# Fitting an antibody to a winged helix-turn-helix protein

The target was a winged helix-turn-helix domain-containing protein from Streptomyces.

Target sequence: MRSDGLMRLLGRTRASVLTQVARHRTQTTSDVANATGITLPSASYQLGVLRDGGLVASRRAGQYVQHSLTALGHRLLDADTGDAIGFRRDTEALV

Starting antibody Fv, numbered sequentially along each chain: VH: QVQLVESGPGRVKPSQTLSLTCTVSGDSISRVLAVWNWIRQPAGKELEWIGRIFFNGVTKYNPSLKSRVTISVDRSKNEFSLTLNSVTAADTAVYFCGRAFLDGALDYWGQGTLVTVSS VL: AIQMTQSPSTLSASVGDRVTITCRASQDILDMLAWYQQKPGKAPKLLIYDADSLASGVPTRFSGSGSGTEFTLTISSLQPDDFASYYCQQPFPPWTFGRGTKVEIK

Predicted complex (target, then binder):
């Protein structure tokens, strides 16, 4: 399912975080930290970078912040199935 | 093949504004997830990250420089630029531009351009 | 900001030697560490990303290890092309680099 291309593009930890956000319609920062096995501050940082990059959207729901994929986040994950798109070509140049 | 080339004046007087441009070839400045960085290195000293601009226009600057720095893009020219205000001798350095994906490693660097701040 | 402590600052070695350079982060950076090589008058070149992943085109005599706060770059058998300065880098903004290790001919 998920290829080495996503990990080479985003790094192992960020790919794991992005994939975890995709598993449910919304997740809190704590949900992501627990599921990926990283600290809460690390999860918050990773989600912030994914948000800055337009892959994750966040909104306040009461006393919690909830995270979900954007359309771009969904397209990135769909393209990771082996399609020869620009994302993968760029990561190959990186590595 | 991706290439980045820095250009700008080699000398800037104290209190003036340093302006540099990085021209990108072999890749698009708008490449999804690309992050375009400025880094500098004073002679014999540490590399210092100045800041970055994401493909979508989001910027982030080193807090030590934030009040003086602007990074911008010109998509029609496939370039991104650095503006550093109110320079002093401490801003003398080789300036590099570089590409990363998000906060990943810098996989392509420009050759660097020396900027000297002197009267 | 996360501080990177790199050691040694200078290392004298001969061709064929095993060289080890260390980098310590002031707080946990997971495996998010890169290593760069820089020759005089040139831009840095990426060697290792994610602590232990070799960049494309980099010789296999280069390897990286570590996680958390302690990281190591190893050159298993030093070659003439490897006399250069080496920097570690962490990507949590503000991005910070180690002060560098200069590898010189003994």
């Amino acid at each position: 399912m998920r290829s080495d291309g996503l990990m080479r593009l985003l790094g192992r930890t960020r790919a794991s975080v992005l994939t975890q956000v995709a598993r449910h319609r919304t997740q809190t920062t704590s949900d992501v930290a627990n599921a990926t096995g990283i600290t809460l501050p690390s999860a918050s940082y990773q989600l912030g970078v994914l948000r800055d990059g337009g892959l994750v959207a966040s909104r306040r729901a009461g006393q919690y912040v909830q995270h979900s994929l954007t359309a771009l986040g969904h397209r990135l994950l769909d393209a990771d199935t082996g399609d020869a798109i620009g994302f993968r070509r760029d990561t190959e140049a990186l590595v | 093949q991706v290439q980045l080339v820095e250009s700008g004046p080699g000398r800037v007087k104290p209190s003036q504004t340093l302006s540099l441009t990085c021209t990108v070839s072999g890749d698009s400045i708008s490449r999804v997830l690309a992050v375009w960085n400025w880094i500098r290195q004073p002679a014999g000293k540490e590399l210092e990250w100045i800041g970055r601009i994401f493909f979508n226009g989001v910027t982030k600057y080193n807090p030590s420089l934030k009040s003086r720095v602007t990074i911008s893009v010109d998509r029609s020219k496939n370039e991104f630029s650095l503006t550093l205000n109110s320079v002093t001798a401490a801003d003398t350095a080789v300036y590099f531009c570089g590409r990363a994906f998000l906060d990943g490693a810098l996989d392509y660097w420009g050759q660097g351009t020396l900027v000297t701040v002197s009267s | 900001a996360i501080q990177m402590t790199q050691s040694p600052s200078t290392l004298s070695a001969s061709v064929g030697d095993r060289v080890t350079i260390t980098c310590r982060a002031s707080q946990d950076i997971l495996d998010m560490l890169a290593w760069y090589q820089q020759k005089p008058g040139k831009a840095p070149k990426l060697l290792i990303y994610d602590a232990d992943s070799l960049a494309s085109g980099v010789p296999t005599r280069f390897s990286g290890s570590g996680s958390g706060t302690e990281f190591t770059l190893t050159i298993s058998s030093l070659q003439p092309d490897d006399f250069a300065s080496y920097y570690c880098q962490q990507p949590f903004p503000p991005w910070t680099f180690g002060r560098g290790t200069k590898v010189e001919i003994k």

Every structure and binding outcome here was predicted by computation, and none was measured.

## The light chain at target R12 and Y45

Trial 1 made two light-chain swaps, D31F and F92N. D31 had formed a salt bridge with target R12, and F92 had rested against target Y45. The result was a tighter predicted binder than the start, and it became the baseline.

F31 lay against target R12, and N92 stayed on target Y45. The antibody also shifted, adding a salt bridge from heavy-chain R52 to target D52 and hydrogen bonds from the heavy-chain L102 backbone to target L9 and R14. That repositioning may have supplied the gain.

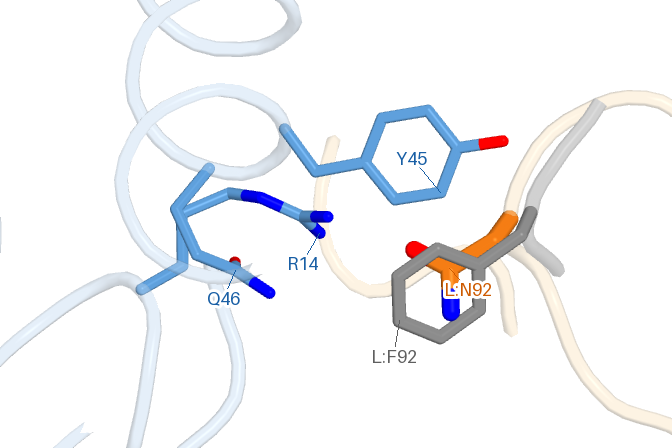
Light-chain F92N is shown near target R14, Y45 and Q46, with the old side chain gray, the new one orange and target residues blue. Throughout, dashed lines are the polar contacts of just the one model drawn; only those that persist from model to model count as bonds in the text.

Trial 2 paired light-chain Y49F and D50G. Framework residue Y49 had grazed target R8, while D50 had touched target G11 and held target R12 through a salt bridge and backbone hydrogen bonds. When this pair was modeled, the complex was greatly destabilized. F49 settled against R8, but G50 hardly reached R12, and losing that polar network was the likelier cause.

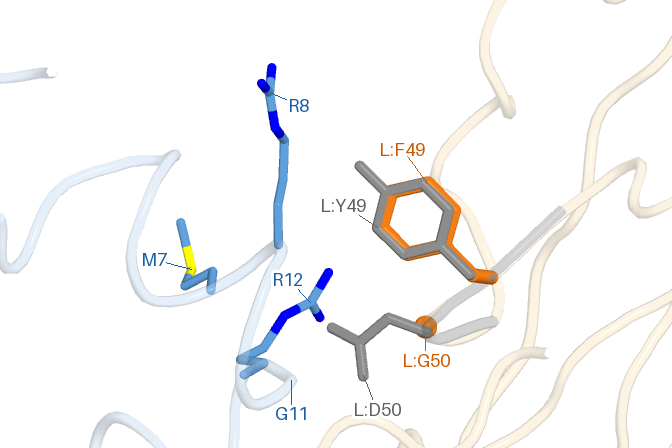
Light-chain Y49F and D50G are shown with target R8, G11 and R12.

## The heavy chain at the hydrophobic patch

Trial 3 combined heavy-chain L33W and F101D. L33 had nestled against target L55, L76 and F87, and F101 against target L9 and R89. Judged against the baseline, the predicted hold was far looser. W33 reached four target leucines but left F87, and D101 kept only L9. Extra bulk, or a charge against a greasy surface, could have been responsible.

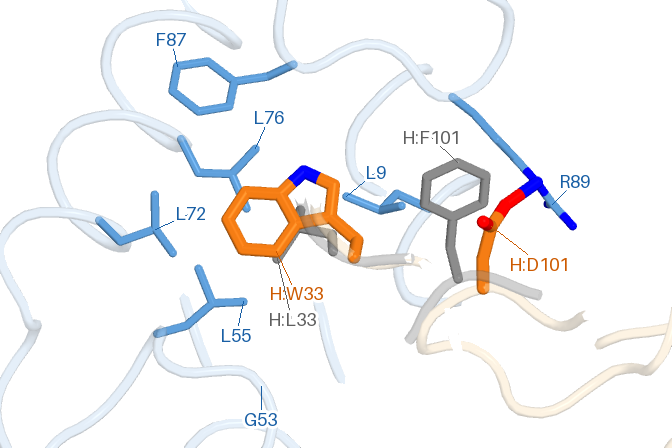
Heavy-chain L33W and F101D are shown among target L9, L55, L72, L76 and F87.

Trial 4 made heavy-chain A34Y in CDR-H1, where alanine had no lasting target contact. The bottom line was poorer predicted binding. Y34 hydrogen-bonded to target R88, but the antibody moved, and heavy-chain V32, F55 and F101 each lost a contact. The new interactions apparently did not repay the rearrangement.

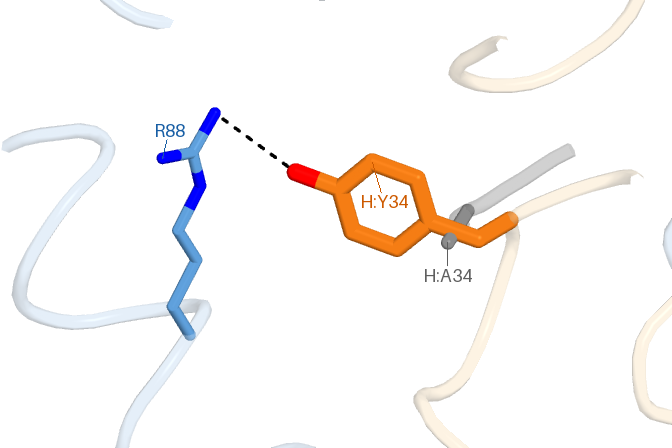
Heavy-chain A34Y is shown with target R88.

## The CDR1 loops and CDR-L3

Trial 5 made light-chain L30E, replacing a leucine that had touched target T13 and I38. This gave a tighter predicted binder and the new baseline. E30 stayed against T13 and hydrogen-bonded to target S42, suggesting that this spot suited a side chain able to accept a bond from a hydroxyl.

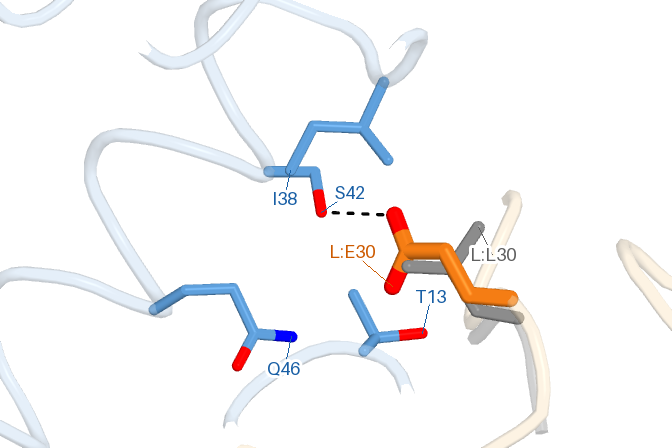
Light-chain L30E is shown near target T13, I38 and S42.

Trial 6 joined heavy-chain V32Y with light-chain F31L. The valine had contacted target L72 and F87, and the phenylalanine target R12. Once the swaps were modeled, the complex was destabilized. Both replacements kept those partners, though light-chain N92 lost a hydrogen bond to target Y45. The contacts did not reveal which swap hurt.

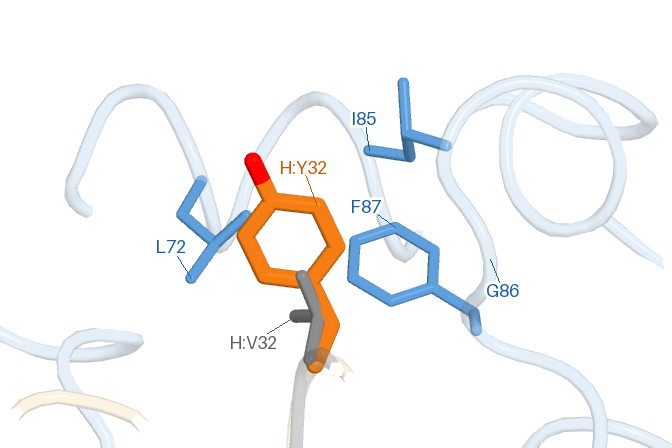
Heavy-chain V32Y is shown beside target L72 and F87.

Trial 7 brought together light-chain M32N, P91N and P93G. All three original residues had met target Y45, P91 through a backbone hydrogen bond. The predicted hold was firmer than the baseline's, and all three swaps were carried forward.

N32 hydrogen-bonded to target T13 and the G93 backbone to target Y45, while N91 only skimmed the surface. Heavy-chain K60 also gained a salt bridge to target D52. Better polar pairing probably helped, but no single swap could be credited.

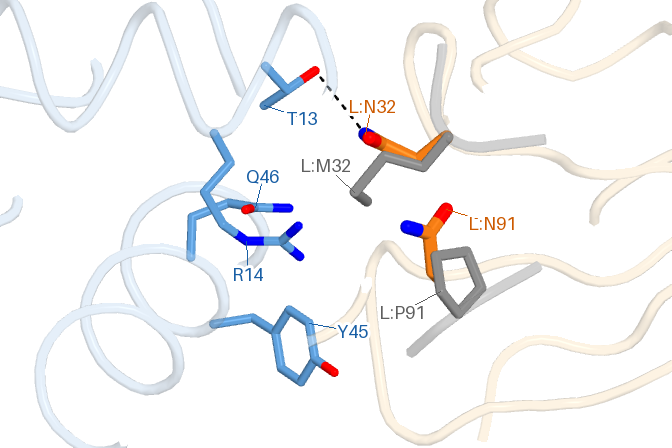
Light-chain M32N and P91N are shown with target T13, R14, Y45 and Q46.

## The heavy-chain loops near target R14 and L72

Trial 8 made heavy-chain V32I, F55Y and G104N. V32 had leaned on target L72 and F87, F55 had met target G53 and L72, and G104 had brushed target R14. On balance, predicted binding was unaffected, and the baseline stayed. I32 kept both partners, Y55 left L72 and hydrogen-bonded to the G53 backbone, and N104 bonded to target R14 and the L9 backbone. The swaps might have been neutral or offset one another.

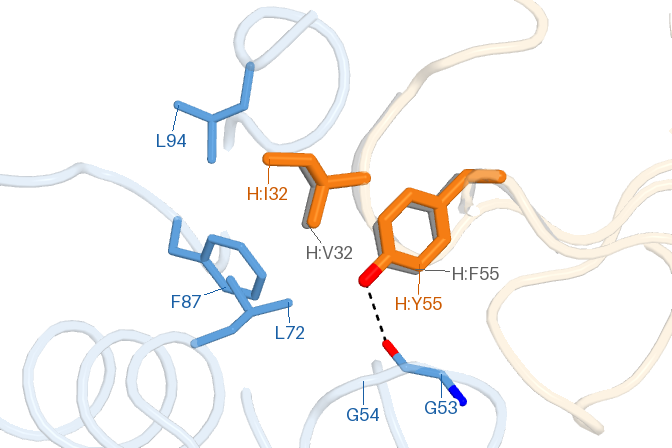
Heavy-chain V32I and F55Y are shown near target G53, L72 and F87.

Trial 9 isolated heavy-chain G104N, at the CDR-H3 glycine beside target R14. The variant was predicted to bind about as tightly as the baseline. The antibody shifted, and N104 made the same hydrogen bonds while touching target L10. Perhaps those bonds only repaid the cost of stripping water from the amide.

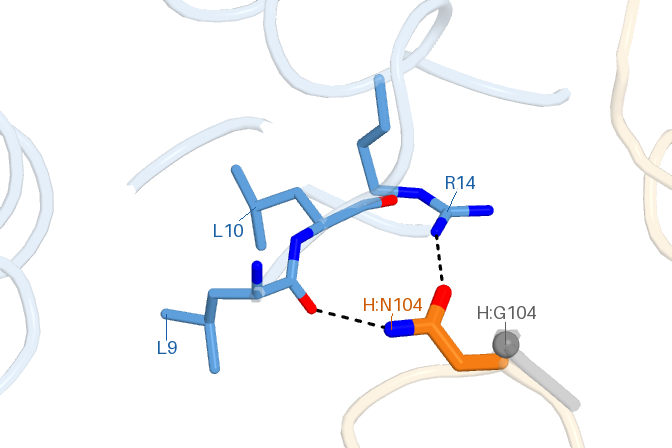
Heavy-chain G104N is shown with target L9, L10 and R14.

Trial 10 paired heavy-chain V32I and G104N, revisiting the valine on target L72 and F87 and the glycine near target R14. In the model, the complex was essentially unaffected. I32 kept the valine's contacts and N104 repeated its bonds. Since G104N alone had been neutral, isoleucine appeared simply to be tolerated.

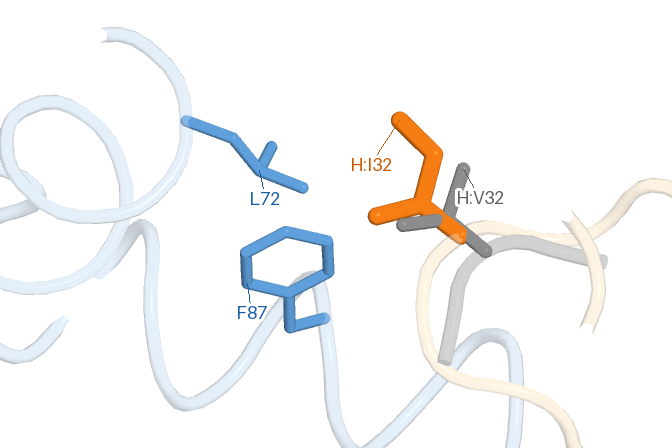
Heavy-chain V32I is shown beside target L72 and F87.

## Both chains around target T13, Y45 and R88

Trial 11 made light-chain E30V and N32S. E30 had touched target I38 and hydrogen-bonded to target S42, and N32 had bonded to target T13. Against the baseline, the predicted hold was neither firmer nor looser. V30 rested on T13, S32 made only glancing contact, and both bonds vanished. Those bonds alone therefore seemed insufficient to explain the earlier gains.

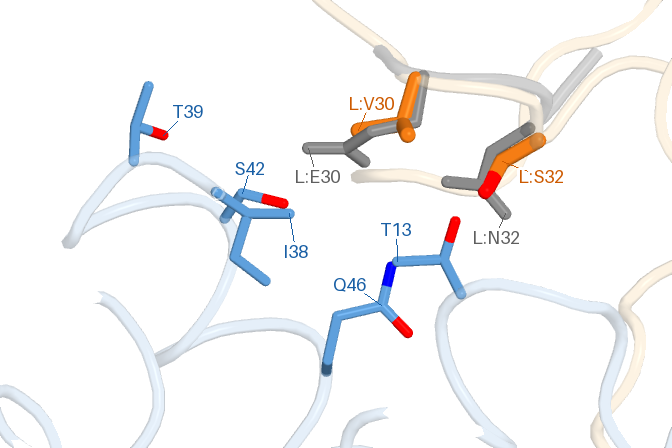
Light-chain E30V and N32S are shown near target T13, I38 and S42.

Trial 12 repeated heavy-chain A34Y on the newer baseline, where alanine still lacked a steady partner. The bottom line was little change in predicted binding. The antibody moved again, but Y34 found no lasting contact. Unlike in trial 4, heavy-chain F55 kept target L72, which may have made the swap easier to accommodate.

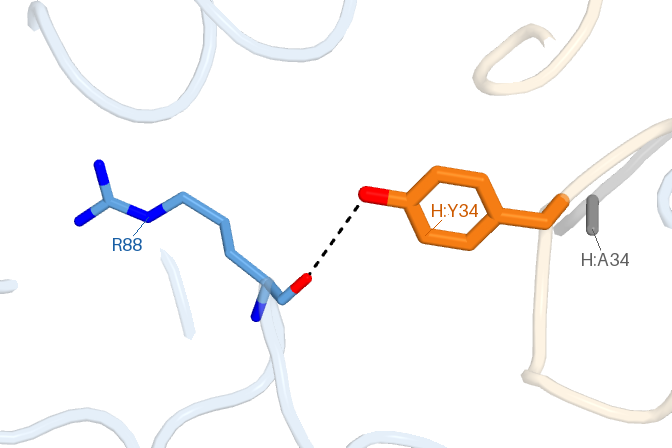
Heavy-chain A34Y is shown with target R88.

Trial 13 made light-chain G93A, where the backbone had hydrogen-bonded to target Y45. The result was about as tight a predicted binder as the baseline. A93 preserved the bond, presumably because there was room for a methyl group.

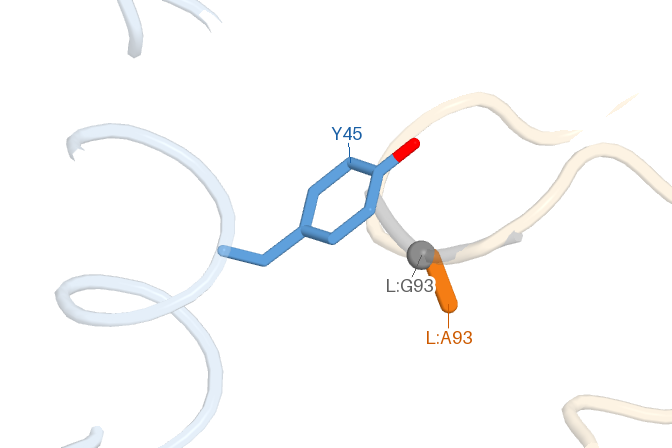
Light-chain G93A is shown beside target Y45.

Trial 14 combined heavy-chain R31Y and F101Y with light-chain N32Y. The old residues had contacted target L94, L9 and T13, respectively. When these were modeled, the complex was strongly destabilized.

Y31 moved onto target F87 and R88, Y101 stayed on target L9, and Y32 met target T13 and Q46 without the hydrogen bond. Light-chain D50 also lost its salt bridge to target R12. The tyrosines may have disturbed the wider fit, though their separate effects were unresolved.

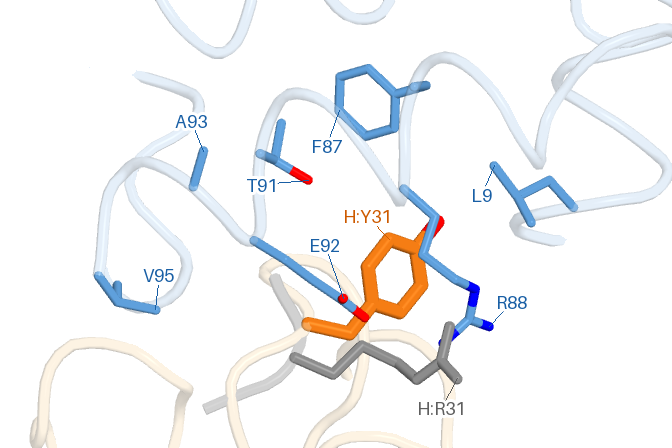
Heavy-chain R31Y is shown near target F87 and R88.

## CDR-L2 at target R12

Trial 15 made light-chain D50E, lengthening the acid that had touched target G11 and gripped target R12. The predicted hold was about as firm as the baseline's. E50 retained the salt bridge and backbone hydrogen bonds, which likely mattered more than side-chain length.

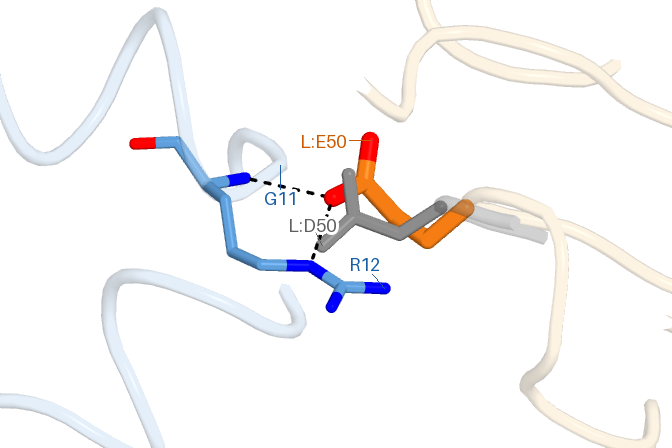
Light-chain D50E is shown with target G11 and R12.

## The whole interface

The best design came from trial 7 and was predicted to bind far better than the start. It carried light-chain L30E, D31F, M32N, P91N, F92N and P93G, with the heavy chain unchanged.

Final sequence: VH: QVQLVESGPGRVKPSQTLSLTCTVSGDSISRVLAVWNWIRQPAGKELEWIGRIFFNGVTKYNPSLKSRVTISVDRSKNEFSLTLNSVTAADTAVYFCGRAFLDGALDYWGQGTLVTVSS VL: AIQMTQSPSTLSASVGDRVTITCRASQDIEFNLAWYQQKPGKAPKLLIYDADSLASGVPTRFSGSGSGTEFTLTISSLQPDDFASYYCQQNNGPWTFGRGTKVEIK

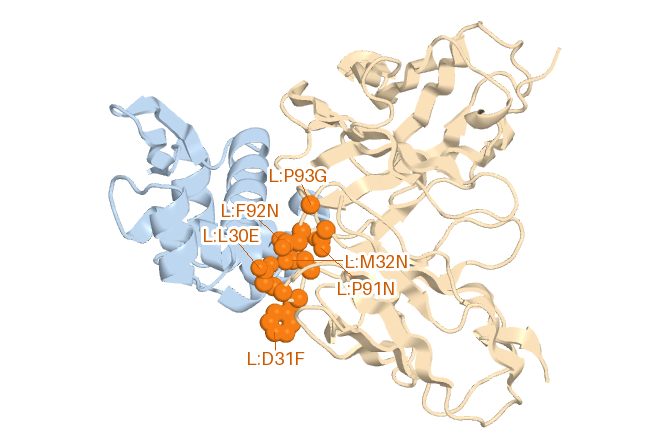
The final complex is shown with the target pale blue, the binder pale orange and side chains that differ from the start as orange spheres.

So what did this target want? On the heavy chain, the predictions favored hydrophobic residues at 32, 33, 55, 101 and 102, facing the target's leucines and F87. Heavy-chain K60 and D103 paired with target D52 and R14, although neither was varied.

On the light chain, they favored an acid at 50 for target R12, and glycine or alanine at 93 with its backbone bonded to target Y45. Glutamate at 30 and asparagine at 32 suited the surface around target T13, though valine and serine together did as well. Light-chain F31, N91 and N92 were supported only as parts of combinations.

The predictions argued against combinations that broke the salt bridge from light-chain 50, put larger aromatics at heavy-chain 32 or 33 or light-chain 32, or placed a charge against target L9. Tyrosine at heavy-chain 34 never helped, and extra hydrogen bonds did not guarantee tighter predicted binding.